Side-chain substitutions in a minibinder against an IS1595 family transposase

The target is a bacterial transposase of the IS1595 family, possibly a single domain of it. The site is a largely helical surface bordered by loops, and the binder is a 65-residue miniprotein that approaches it with two helices. All structures, and all judgments of whether binding rises, falls or holds, are computed rather than measured.

Target sequence: MPKNKIQFQKGLSLPDFIAKYGTEQQCQEHLFRLRWPSGFVCPRCHSKQYSKLSTRPLYQCKKCKYQSSLISNTIFASTKLPLTVWFLAIYYLTQSKKGISSLNLSRILGISANASLRLKHKLQQVMKNEDDAHPLTGNIQIDDAYWGGKKHDGVRGRGATGKTPFIAAVSTNNAGHPIHMRLSRLSSFSSEEIRSWALNHLHNCQTVLSDGLRGFTGIKKAGFNHISITTGGGYQSTQIEAFTWINTILGNVKRFLHGTYHAISSKHLPRYLAEFCYRFNRRFHLEYMPAALIRAAVNSKPIPQHKLQRAEDWW

Starting binder: MDPYDDRTPEQKREEELYAMFDKMMKKKMKDFKKNKKKMSKKEQKEFFKMMPKMYEDFFQFLFMN

Predicted structure:
Amino acid sequence: MPKNKIQFQKGLSLPDFIAKYGTEQQCQEHLFRLRWPSGFVCPRCHSKQYSKLSTRPLYQCKKCKYQSSLISNTIFASTKLPLTVWFLAIYYLTQSKKGISSLNLSRILGISANASLRLKHKLQQVMKNEDDAHPLTGNIQIDDAYWGGKKHDGVRGRGATGKTPFIAAVSTNNAGHPIHMRLSRLSSFSSEEIRSWALNHLHNCQTVLSDGLRGFTGIKKAGFNHISITTGGGYQSTQIEAFTWINTILGNVKRFLHGTYHAISSKHLPRYLAEFCYRFNRRFHLEYMPAALIRAAVNSKPIPQHKLQRAEDWW
Amino acid sequence: MDPYDDRTPEQKREEELYAMFDKMMKKKMKDFKKNKKKMSKKEQKEFFKMMPKMYEDFFQFLFMN
């Protein structure tokens, strides 16, 4: 294979990252510019006049005297961790080729294993929310998939006992090559679940291609041009379809999950799927991915611990 | 240059690599169809295992380094 720029992307070096974001003051100044790109705006009275309290990131409105925290109403809200720890976590989540375990992240950051896991889950949720805000367009391929169930503990006959269903979607160019992807956990592959998913994740699609799973009728019910390929049976038909890019993507997703994240509970699965998607969808911009995720993080609402633990309620 | 072509040079090169890969895989499938009757059932099954793996390896080459 000829070498290309993607294979040799160096990303952002750690020294260059530290030069930009190595101190709390640098992180605070960066968040200020992101949060208030046109200058401070009071959340109570919308005045632009403020005074900064000397050593704290508190901004007092000169009109109404309300004190705004730099980090309030962001993913950073009420954090006891330094911003430099958050920014360094963002660096490693975006610059590691195969992701990074929460245990290894805890060792690099010098924080507890539990704090590292919560930090990672919050950043993965930011990744999910950012991609969910940009529906797929154009020509779409979709397929159903399951995660888990390597043990034979489940009851046969339902096929997926103990497994977690998710839908895989990819937008393609005219030659059928992947451009952007979406991986979404579902409660089931019912037609109504798939209709609801399509309304939330697809926009201005020319075609939506799937196999003949009856639940995929929900795509047409959502108003999209659904093309269903029924398998005719027979070994050769099934094997020929295995060469589609959607099957290739699913194989790589499962390899990513098994290779780096050995024990993912079903409630947290959407976050790990979102990490894969976020990185794929920005694969041409490796050097700038940390800045993109910092921007997405400052625009994300807080996630309290109890909501983080009930991840299936907020996906 | 097409004013509606918003692809980066990196995206254009990736598309060229996809096209080269597709041409290679189509040739492999064409050669398989020519030789299928001379192949054992075991050899045919190995071919169908190899083809998806080649797609996966190519995807990793482009995406994960």
């Amino acid at each position: 294979m000829p070498k290309n720029k993607i294979q040799f992307q160096k990303g952002l070096s750690l020294p260059d990252f530290i030069a930009k974001y190595g101190t709390e003051q640098q992180c605070q100044e960066h968040l200020f510019r992101l949060r208030w790109p046109s200058g401070f705006v009071c959340p109570r009275c919308h005045s632009k006049q403020y005074s900064k309290l000397s050593t704290r990131p508190l901004y007092q409105c000169k009109k109404c005297k309300y004190q705004s925290s730099l980090i309030s109403n962001t993913i950073f809200a009420s954090t006891k961790l330094p911003l430099t720890v958050w920014f360094l976590a963002i660096y490693y989540l975006t610059q590691s080729k195969k992701g990074i375990s929460s245990l290894n992240l805890s060792r690099i950051l010098g924080i507890s294993a539990n704090a590292s896991l919560r930090l990672k889950h919050k950043l993965q949720q930011v990744m999910k929310n950012e991609d969910d805000a940009h529906p797929l367009t154009g020509n779409i391929q979709i397929d159903d998939a399951y995660w888990g169930g390597k043990k034979h503990d489940g009851v046969r006959g339902r096929g997926a006992t103990g497994k977690t269903p998710f839908i895989a979607a990819v937008s393609t160019n005219n030659a059928g090559h992947p451009i952007h992807m979406r991986l979404s956990r579902l409660s089931s592959f019912s037609s109504e679940e798939i209709r609801s998913w399509a309304l939330n994740h697809l926009h201005n699609c020319q075609t939506v291609l799937s196999d003949g799973l009856r639940g995929f009728t929900g795509i047409k019910k959502a108003g999209f041009n659904h093309i269903s390929i029924t398998t005719g049976g027979g070994y050769q038909s099934t094997q020929i379809e295995a060469f589609t890019w959607i099957n290739t993507i699913l194989g790589n997703v499962k390899r990513f999950l098994h290779g780096t994240y050995h024990a993912i509970s079903s409630k947290h699965l959407p976050r790990y799927l979102a990490e894969f998607c976020y990185r794929f969808n920005r694969r041409f911009h490796l050097e700038y991915m940390p800045a993109a995720l910092i921007r997405a993080a400052v625009n994300s609402k807080p996630i309290p611990q109890h909501k983080l633990q009930r991840a299936e309620d907020w996906w | 240059m097409d004013p509606y072509d918003d692809r980066t040079p990196e995206q254009k090169r990736e598309e060229e690599l996809y096209a080269m890969f597709d041409k290679m895989m189509k040739k492999k499938m064409k050669d398989f169809k020519k030789n299928k009757k001379k192949m054992s059932k075991k050899e045919q099954k190995e071919f169908f295992k190899m083809m998806p793996k080649m797609y996966e390896d190519f995807f990793q080459f482009l995406f994960m380094n």

At the start, binder Tyr18 and Phe21 in helix 1 and Tyr55, Phe58 and Phe59 in helix 2 gather around target Trp245. Binder Phe63 lies against target Phe276, Arg279, Phe280 and Arg283. Every substitution is made in the binder, and each round is compared with the parent sequence, meaning the best design so far.

Round 1. Computationally, the binder carrying Met29Leu and Phe59Tyr binds less favorably than the parent sequence, and is discarded. In the parent, Met29 of helix 1 rests on target Phe243, while Phe59 of helix 2 sits among target Trp245, Thr248, Ile249, Asn252 and Phe280. The variant cannot be placed reliably. A hydroxyl may be costly in the mostly nonpolar surroundings of position 59, but the two substitutions are not separated.

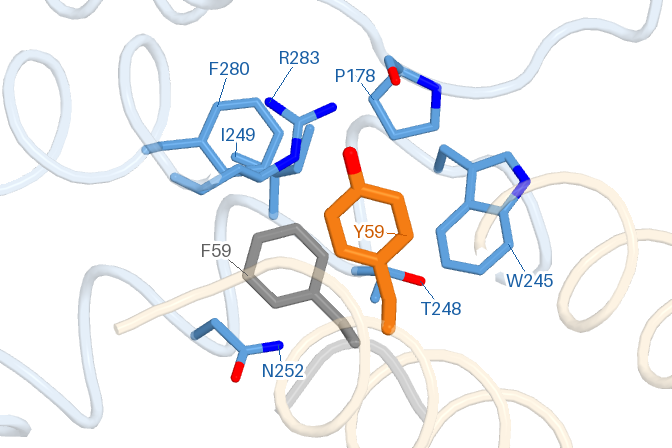
Phe59Tyr overlaid on the parent's pose near target Trp245, Ile249, Asn252 and Phe280, with the old side chain gray, the new one orange and target residues blue. Here and below, any dashes link polar atoms that lie close in one sampled model; the description keeps to bonds found in a majority of the models.

Round 2. In the Glu56Arg variant, predicted recognition of the target is improved, and this becomes the parent sequence. Glu56 in helix 2 forms a salt bridge with target Arg255, whereas Arg56 packs against that residue despite their like charges. The binder shifts, bringing its Met20 onto target Met1 while Leu17 leaves target Pro2 and Phe59 leaves target Thr248. Arginines can stack through their flat guanidinium groups, so such packing, or the new placement, may outweigh the lost ion pair.

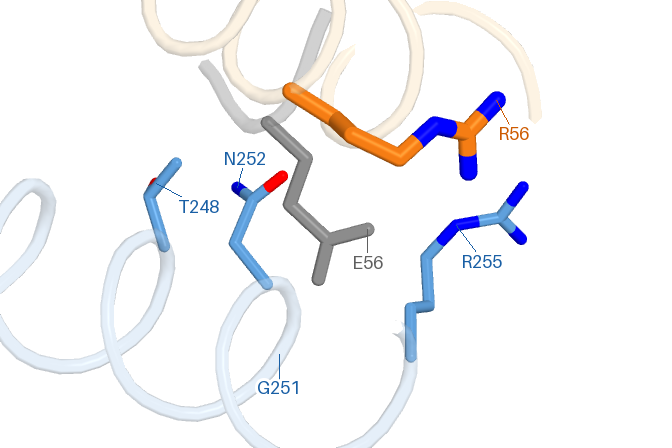
Glu56Arg with target Thr248, Gly251, Asn252 and Arg255.

Round 3. The modelled interaction made by the Phe58Val variant loses much of the parent's strength, and the parent is kept. Phe58 in helix 2 contacts target Met1 and Trp245; with valine, no dependable binding mode emerges. The short, branched side chain probably cannot cover the tryptophan as a ring does, and it is also less suited to a helix.

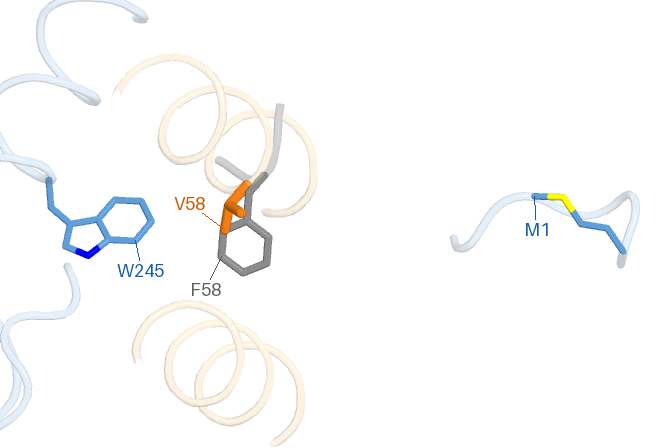
Phe58Val with target Met1 and Trp245.

Round 4. The combination of Glu14Val, Tyr55Phe and Phe61Met is predicted to give a worse binder and is not retained. In helix 1, Val14 keeps contact with target Phe284 and adds Phe8, but forfeits the salt bridge to Arg283. In helix 2, Tyr55 spans target Thr244, Trp245 and Thr248, whereas Phe55 meets only the tryptophan. Met61 grazes target Ile6 and Phe8, where Phe61 has no consistent partner. The losses at 14 and 55 are both plausible causes.

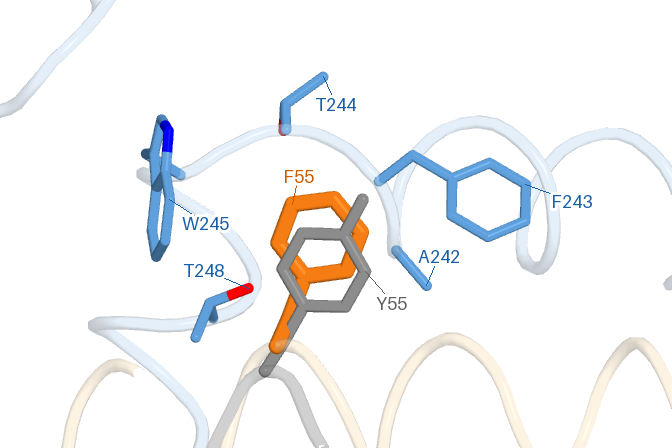
Tyr55Phe with target Thr244, Trp245 and Thr248.

Round 5. Introduced into the parent sequence, Leu17Phe and Asp22Asn produce a large loss in computed binding and are dropped. Both lie in helix 1, where Leu17 contacts target Phe8 and Asp22 hydrogen-bonds to target His177. The variant's position on the target is uncertain. The ring could crowd Phe8, or the neutral amide could be a poorer partner for the histidine.

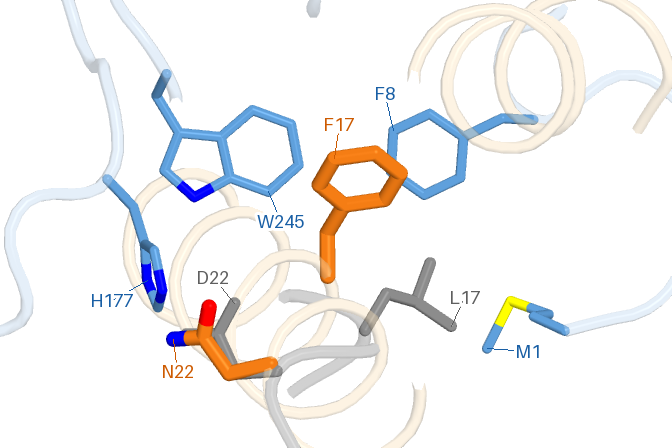
Leu17Phe and Asp22Asn overlaid on the parent's pose, with target Met1, Phe8, His177 and Trp245.

Round 6. The main point about Tyr4Trp, Phe59Tyr and Leu62Phe is that together they greatly weaken the predicted interaction, so the parent stands. Tyr4, in the N-terminal loop, hydrogen-bonds to target Asp131 and lies against His134, His180 and Asn281. Phe59 contacts target Ile249, Asn252, Phe276 and Phe280, and Leu62 only brushes target Gln9. No trustworthy complex results. Tyr59 has now appeared in two poorer variants, although never alone.

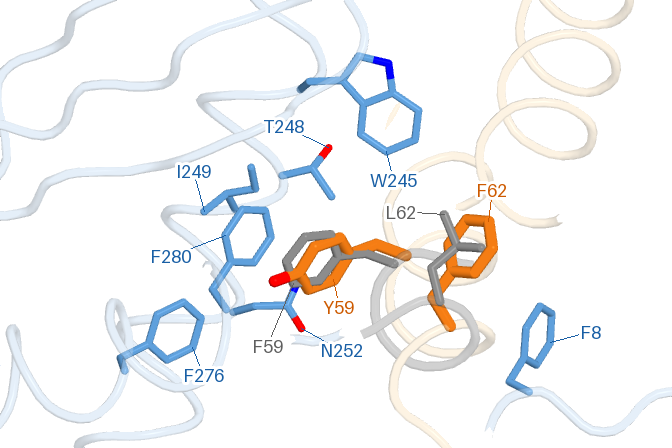
Phe59Tyr and Leu62Phe with target Phe8, Trp245, Ile249, Asn252, Phe276 and Phe280.

Round 7. By calculation, the binder carrying Tyr4Arg, Glu15Tyr and Phe61Tyr binds far less favorably than the parent and is set aside. It has no well-defined placement. In the parent, Glu15 of helix 1 makes only glancing contact with target Asn173, and Phe61 has no regular partner. Tyr4 has the most to lose, with its ring packing and its bond to target Asp131, but its share of the effect is unknown.

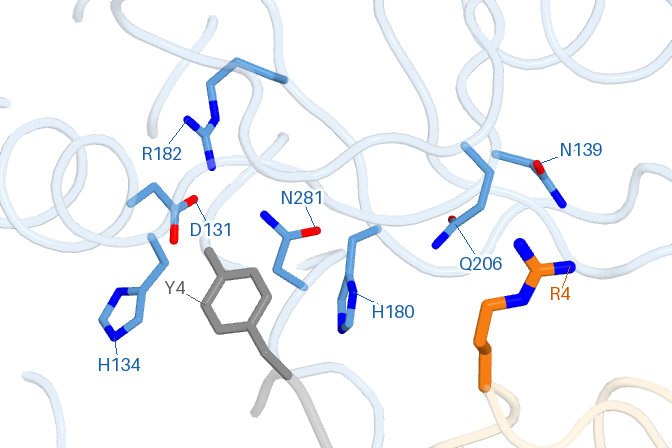
Tyr4Arg overlaid on the parent's pose, with target Asp131, His134, His180 and Asn281.

Round 8. In the variant with Met1Gln and Phe61His, modelled recognition is much poorer, and neither substitution is kept. The binder's terminal Met1 rests on target His285, while Phe61 makes no lasting contact. Both replacements are more polar, and the variant fails to dock convincingly. The parent's contacts offer little explanation for so large a loss.

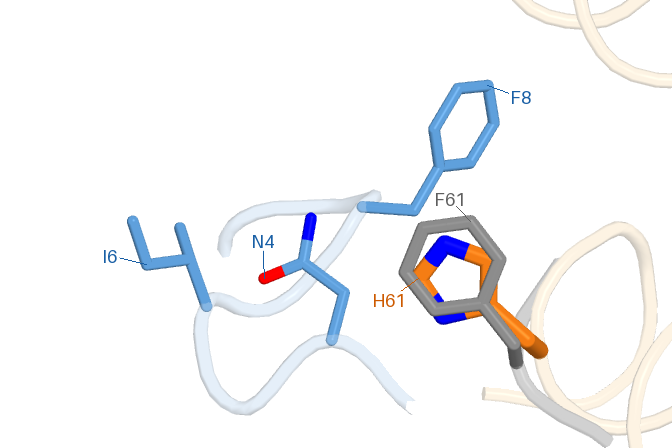
Phe61His overlaid on the parent's pose, with target Asn4, Ile6 and Phe8.

Round 9. The interaction made by the Asp6Met variant is expected to be far weaker, and Asp6 stays. This loop residue only skims target Ile179, yet its replacement leaves the complex poorly defined. The contacts do not explain this. Aspartate may help shape the loop leading into helix 1, though that is conjecture.

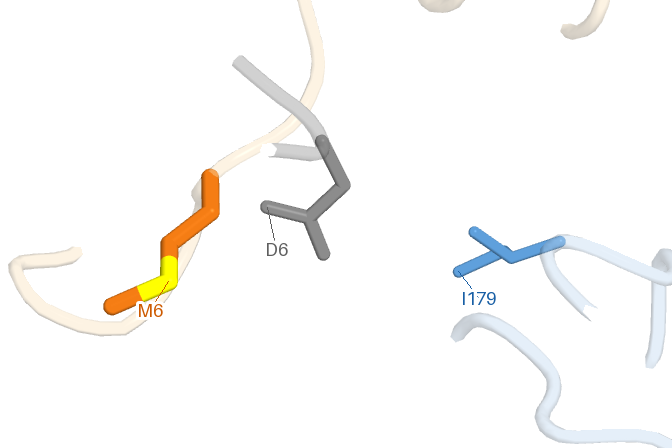
Asp6Met overlaid on the parent's pose, with target Ile179.

Round 10. The pairing of Asp22Glu and Tyr55Arg is predicted to give a better binder, which becomes the parent sequence. Glu22, longer by one methylene, keeps the hydrogen bond to target His177 and adds one to Trp245. Arg55 covers target Thr244, Trp245 and Thr248 as tyrosine does, perhaps gaining a cation–π interaction with the indole. Elsewhere, binder Glu15 gains hydrogen bonds to target Asn173 and His177, and Arg13 meets target Ile6. Binder Met20 leaves target Met1, and Gln60 loses its bond to target Asn252. The gain belongs to the two substitutions jointly.

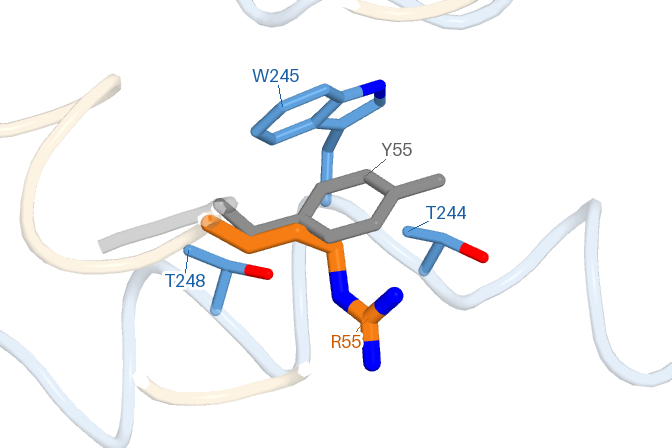
Tyr55Arg with target Thr244, Trp245 and Thr248.

Round 11. Introduced together near the end of helix 2, Gln60Glu, Phe63Met and Met64Phe produce a gain in predicted binding and are carried forward. Gln60 hydrogen-bonds to target Arg255, whereas Glu60 forms salt bridges with both Arg255 and Lys98. Met63 keeps target Phe276, Arg279 and Phe280 but gives up Arg283. Phe64 retains target Lys97 and exchanges Lys98 for Arg279. Binder Asn65 also reaches target Phe8, while Arg13 leaves target Ile6. An acid and an aromatic ring plausibly suit this basic patch, although no substitution is tested alone.

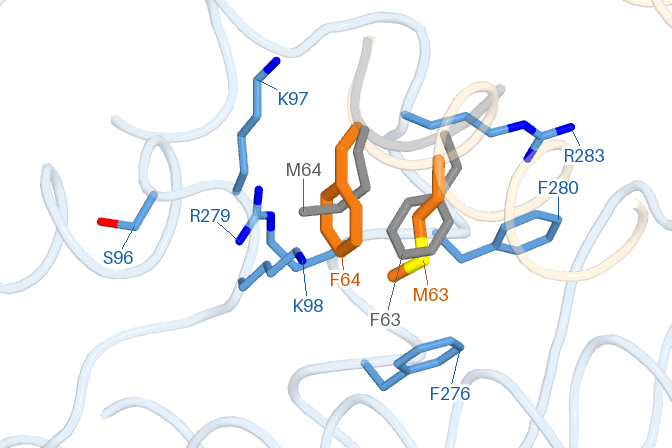
Phe63Met and Met64Phe with target Lys97, Lys98, Phe276, Arg279, Phe280 and Arg283.

Round 12. The result for Glu22Asp, Arg56Ile and Met63Phe is a weaker computed interaction, so the parent is unchanged. Asp22 still bonds to target His177 but no longer to Trp245, and binder Glu15 loses its bonds to target Asn173 and His177. Arg56 in this parent lies along target Thr248, Gly251 and Asn252; Ile56 packs against Gly251 and Arg255, keeping the backbone hydrogen bond to Asn252. Phe63 recovers target Arg283. The thinner polar network around His177 and the reduced reach at 56 may both contribute.

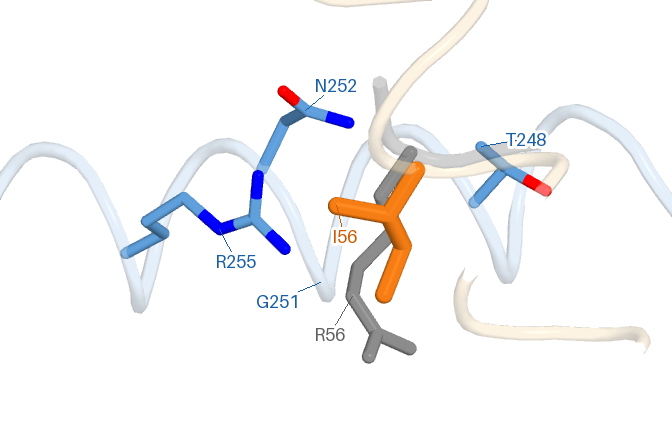
Arg56Ile with target Thr248, Gly251, Asn252 and Arg255.

Round 13. Computationally, the binder carrying Arg55Glu compares very unfavorably with the parent and is rejected. Arg55 lies across target Thr244, Trp245 and Thr248, and with glutamate no reliable arrangement is found. Since both tyrosine and arginine serve here, positive charge is evidently not essential. A shorter, negatively charged side chain is probably a poor cover for the electron-rich indole.

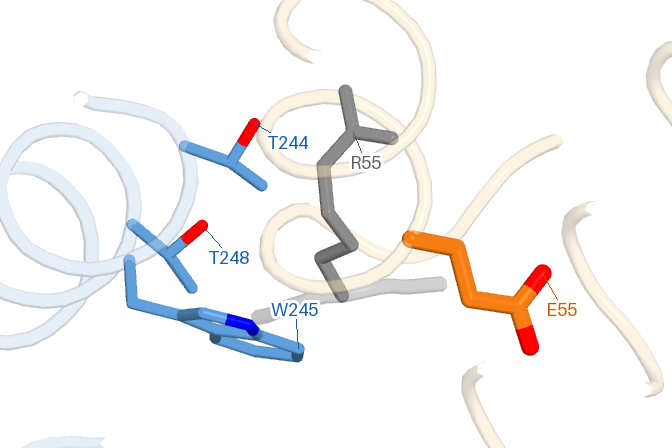
Arg55Glu overlaid on the parent's pose, with target Thr244, Trp245 and Thr248.

Round 14. In the variant with Arg13Gln, Arg55Lys and Met63Glu, predicted recognition is far poorer, and the parent is retained. The new contacts cannot be assigned with confidence. Arg13 in helix 1 normally hydrogen-bonds to the backbone of target Gln7. Lys55 preserves the charge but lacks arginine's flat end group, and Glu63 puts a carboxylate where methionine meets target Phe276 and Phe280. Any of these could be responsible.

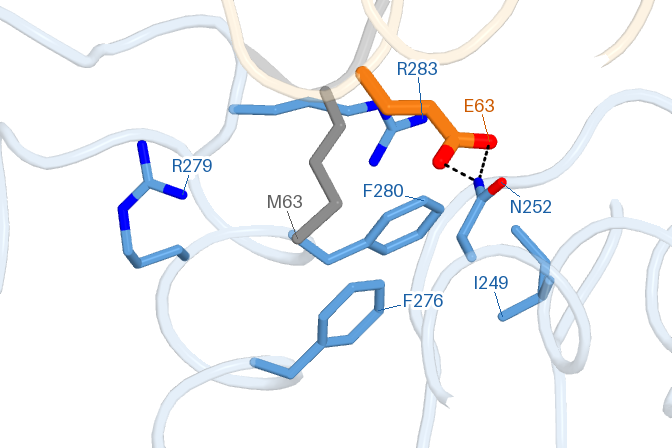
Met63Glu with target Phe276, Arg279, Phe280 and Arg283.

Round 15. The modelled interaction made by the Glu10Phe variant keeps about the strength of the parent, and the substitution is not adopted. Glu10 in helix 1 rests on target Phe284, and Phe10 adds Gln9. Binder Pro3 also meets target Arg282, and Tyr4 regains target Asp131 and His134. The extra contacts bring no clear benefit, suggesting a peripheral position that tolerates a ring without rewarding it.

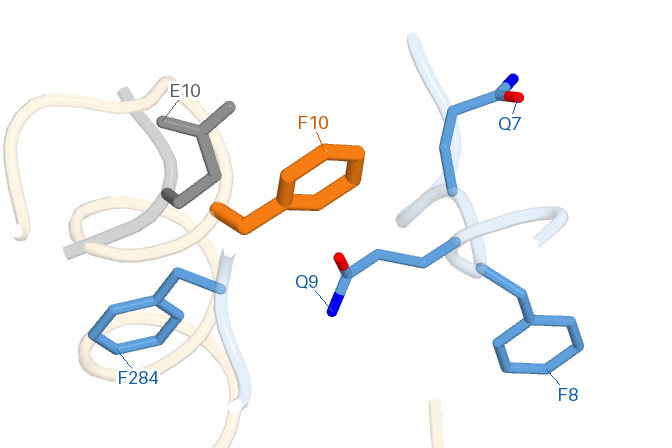
Glu10Phe with target Gln9 and Phe284.

Round 16. The combination of Glu10Lys and Asp57Asn is expected to give a worse binder and is not kept. Lys10 stays on target Phe284 and adds a hydrogen bond to its backbone. In helix 2, the salt bridge from Asp57 to target Arg255 becomes a neutral hydrogen bond. Binder Tyr18 gains contact with target Pro178, while Glu15 stops packing against target His177. Both substitutions make the binder more positive, which may be unfavorable at a site rich in basic residues.

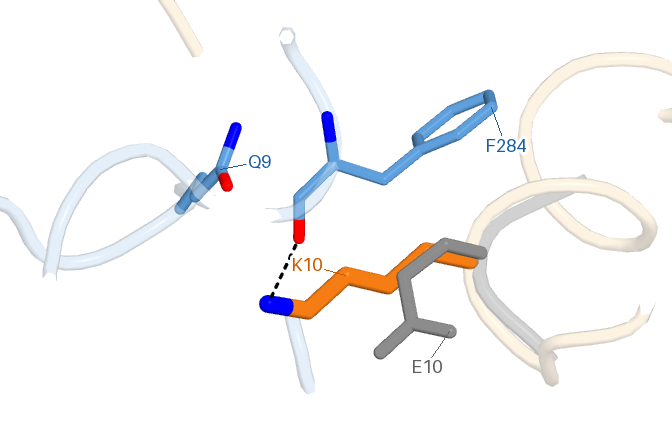
Glu10Lys with target Gln9 and Phe284.

Round 17. Introduced into the parent sequence, Glu10Arg, Asp57His and Phe61His produce a large loss in predicted binding and are discarded. Arg10 contacts target Gln9 as well as Phe284, and His57 trades the Arg255 salt bridge for contact with target Met1. Phe61 in this parent covers target Ile6 and Phe8, whereas His61 keeps only Ile6. The binder moves, and Glu60 loses its salt bridge to target Arg255 while Phe64 leaves target Arg279. Loss of both ion pairs with Arg255 is a plausible contributor.

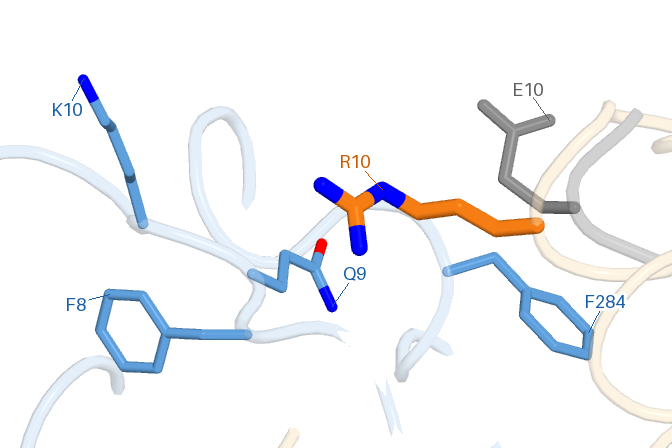
Glu10Arg with target Phe8, Gln9, Lys10 and Phe284.

The best design overall is that of round 11, which carries Asp22Glu, Tyr55Arg, Glu56Arg, Gln60Glu, Phe63Met and Met64Phe. It is predicted to bind far better than the starting binder, through a confidently modelled interface.

Final binder: MDPYDDRTPEQKREEELYAMFEKMMKKKMKDFKKNKKKMSKKEQKEFFKMMPKMRRDFFEFLMFN

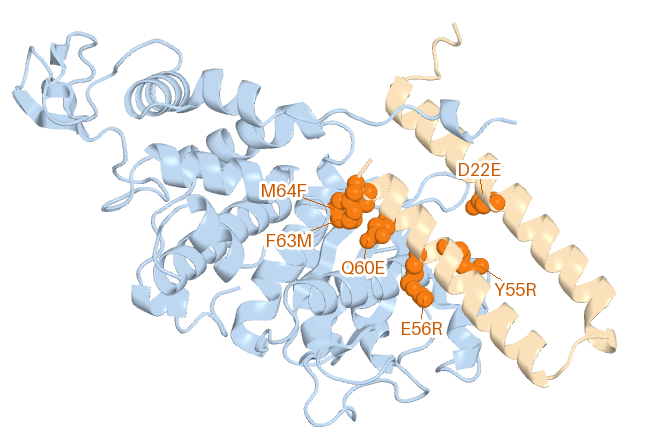
The whole final complex, with the target pale blue, the binder pale orange and side chains that differ from the start as orange spheres.

The predictions favor a binder that surrounds target Trp245 with large, flat side chains: Tyr18, Phe21, Arg55, Phe58 and Phe59. Beside this core, nonpolar Phe59 and Met63 cover the patch around target Phe280, Phe64 lies against target Lys97 and Arg279, and Leu17 and Phe61 meet target Ile6.

Around the rim, the favored binder residues are mostly acidic. Glu14 pairs with target Arg283, Asp57 and Glu60 with Arg255, and Glu60 also with Lys98, while Glu15 and Glu22 hydrogen-bond to His177. Position 56 is an exception, where arginine running along the target helix is preferred to glutamate even with Arg255 nearby.

The clearest things to avoid, each tested alone, are valine at 58, glutamate at 55 and methionine at 6, while phenylalanine at 10 adds nothing evident. On the weaker evidence of combined substitutions, the predictions also disfavor tyrosine at 59, histidine at 61, glutamate at 63, replacement of Tyr4, and removal of the negative charge at 14, 22 or 57.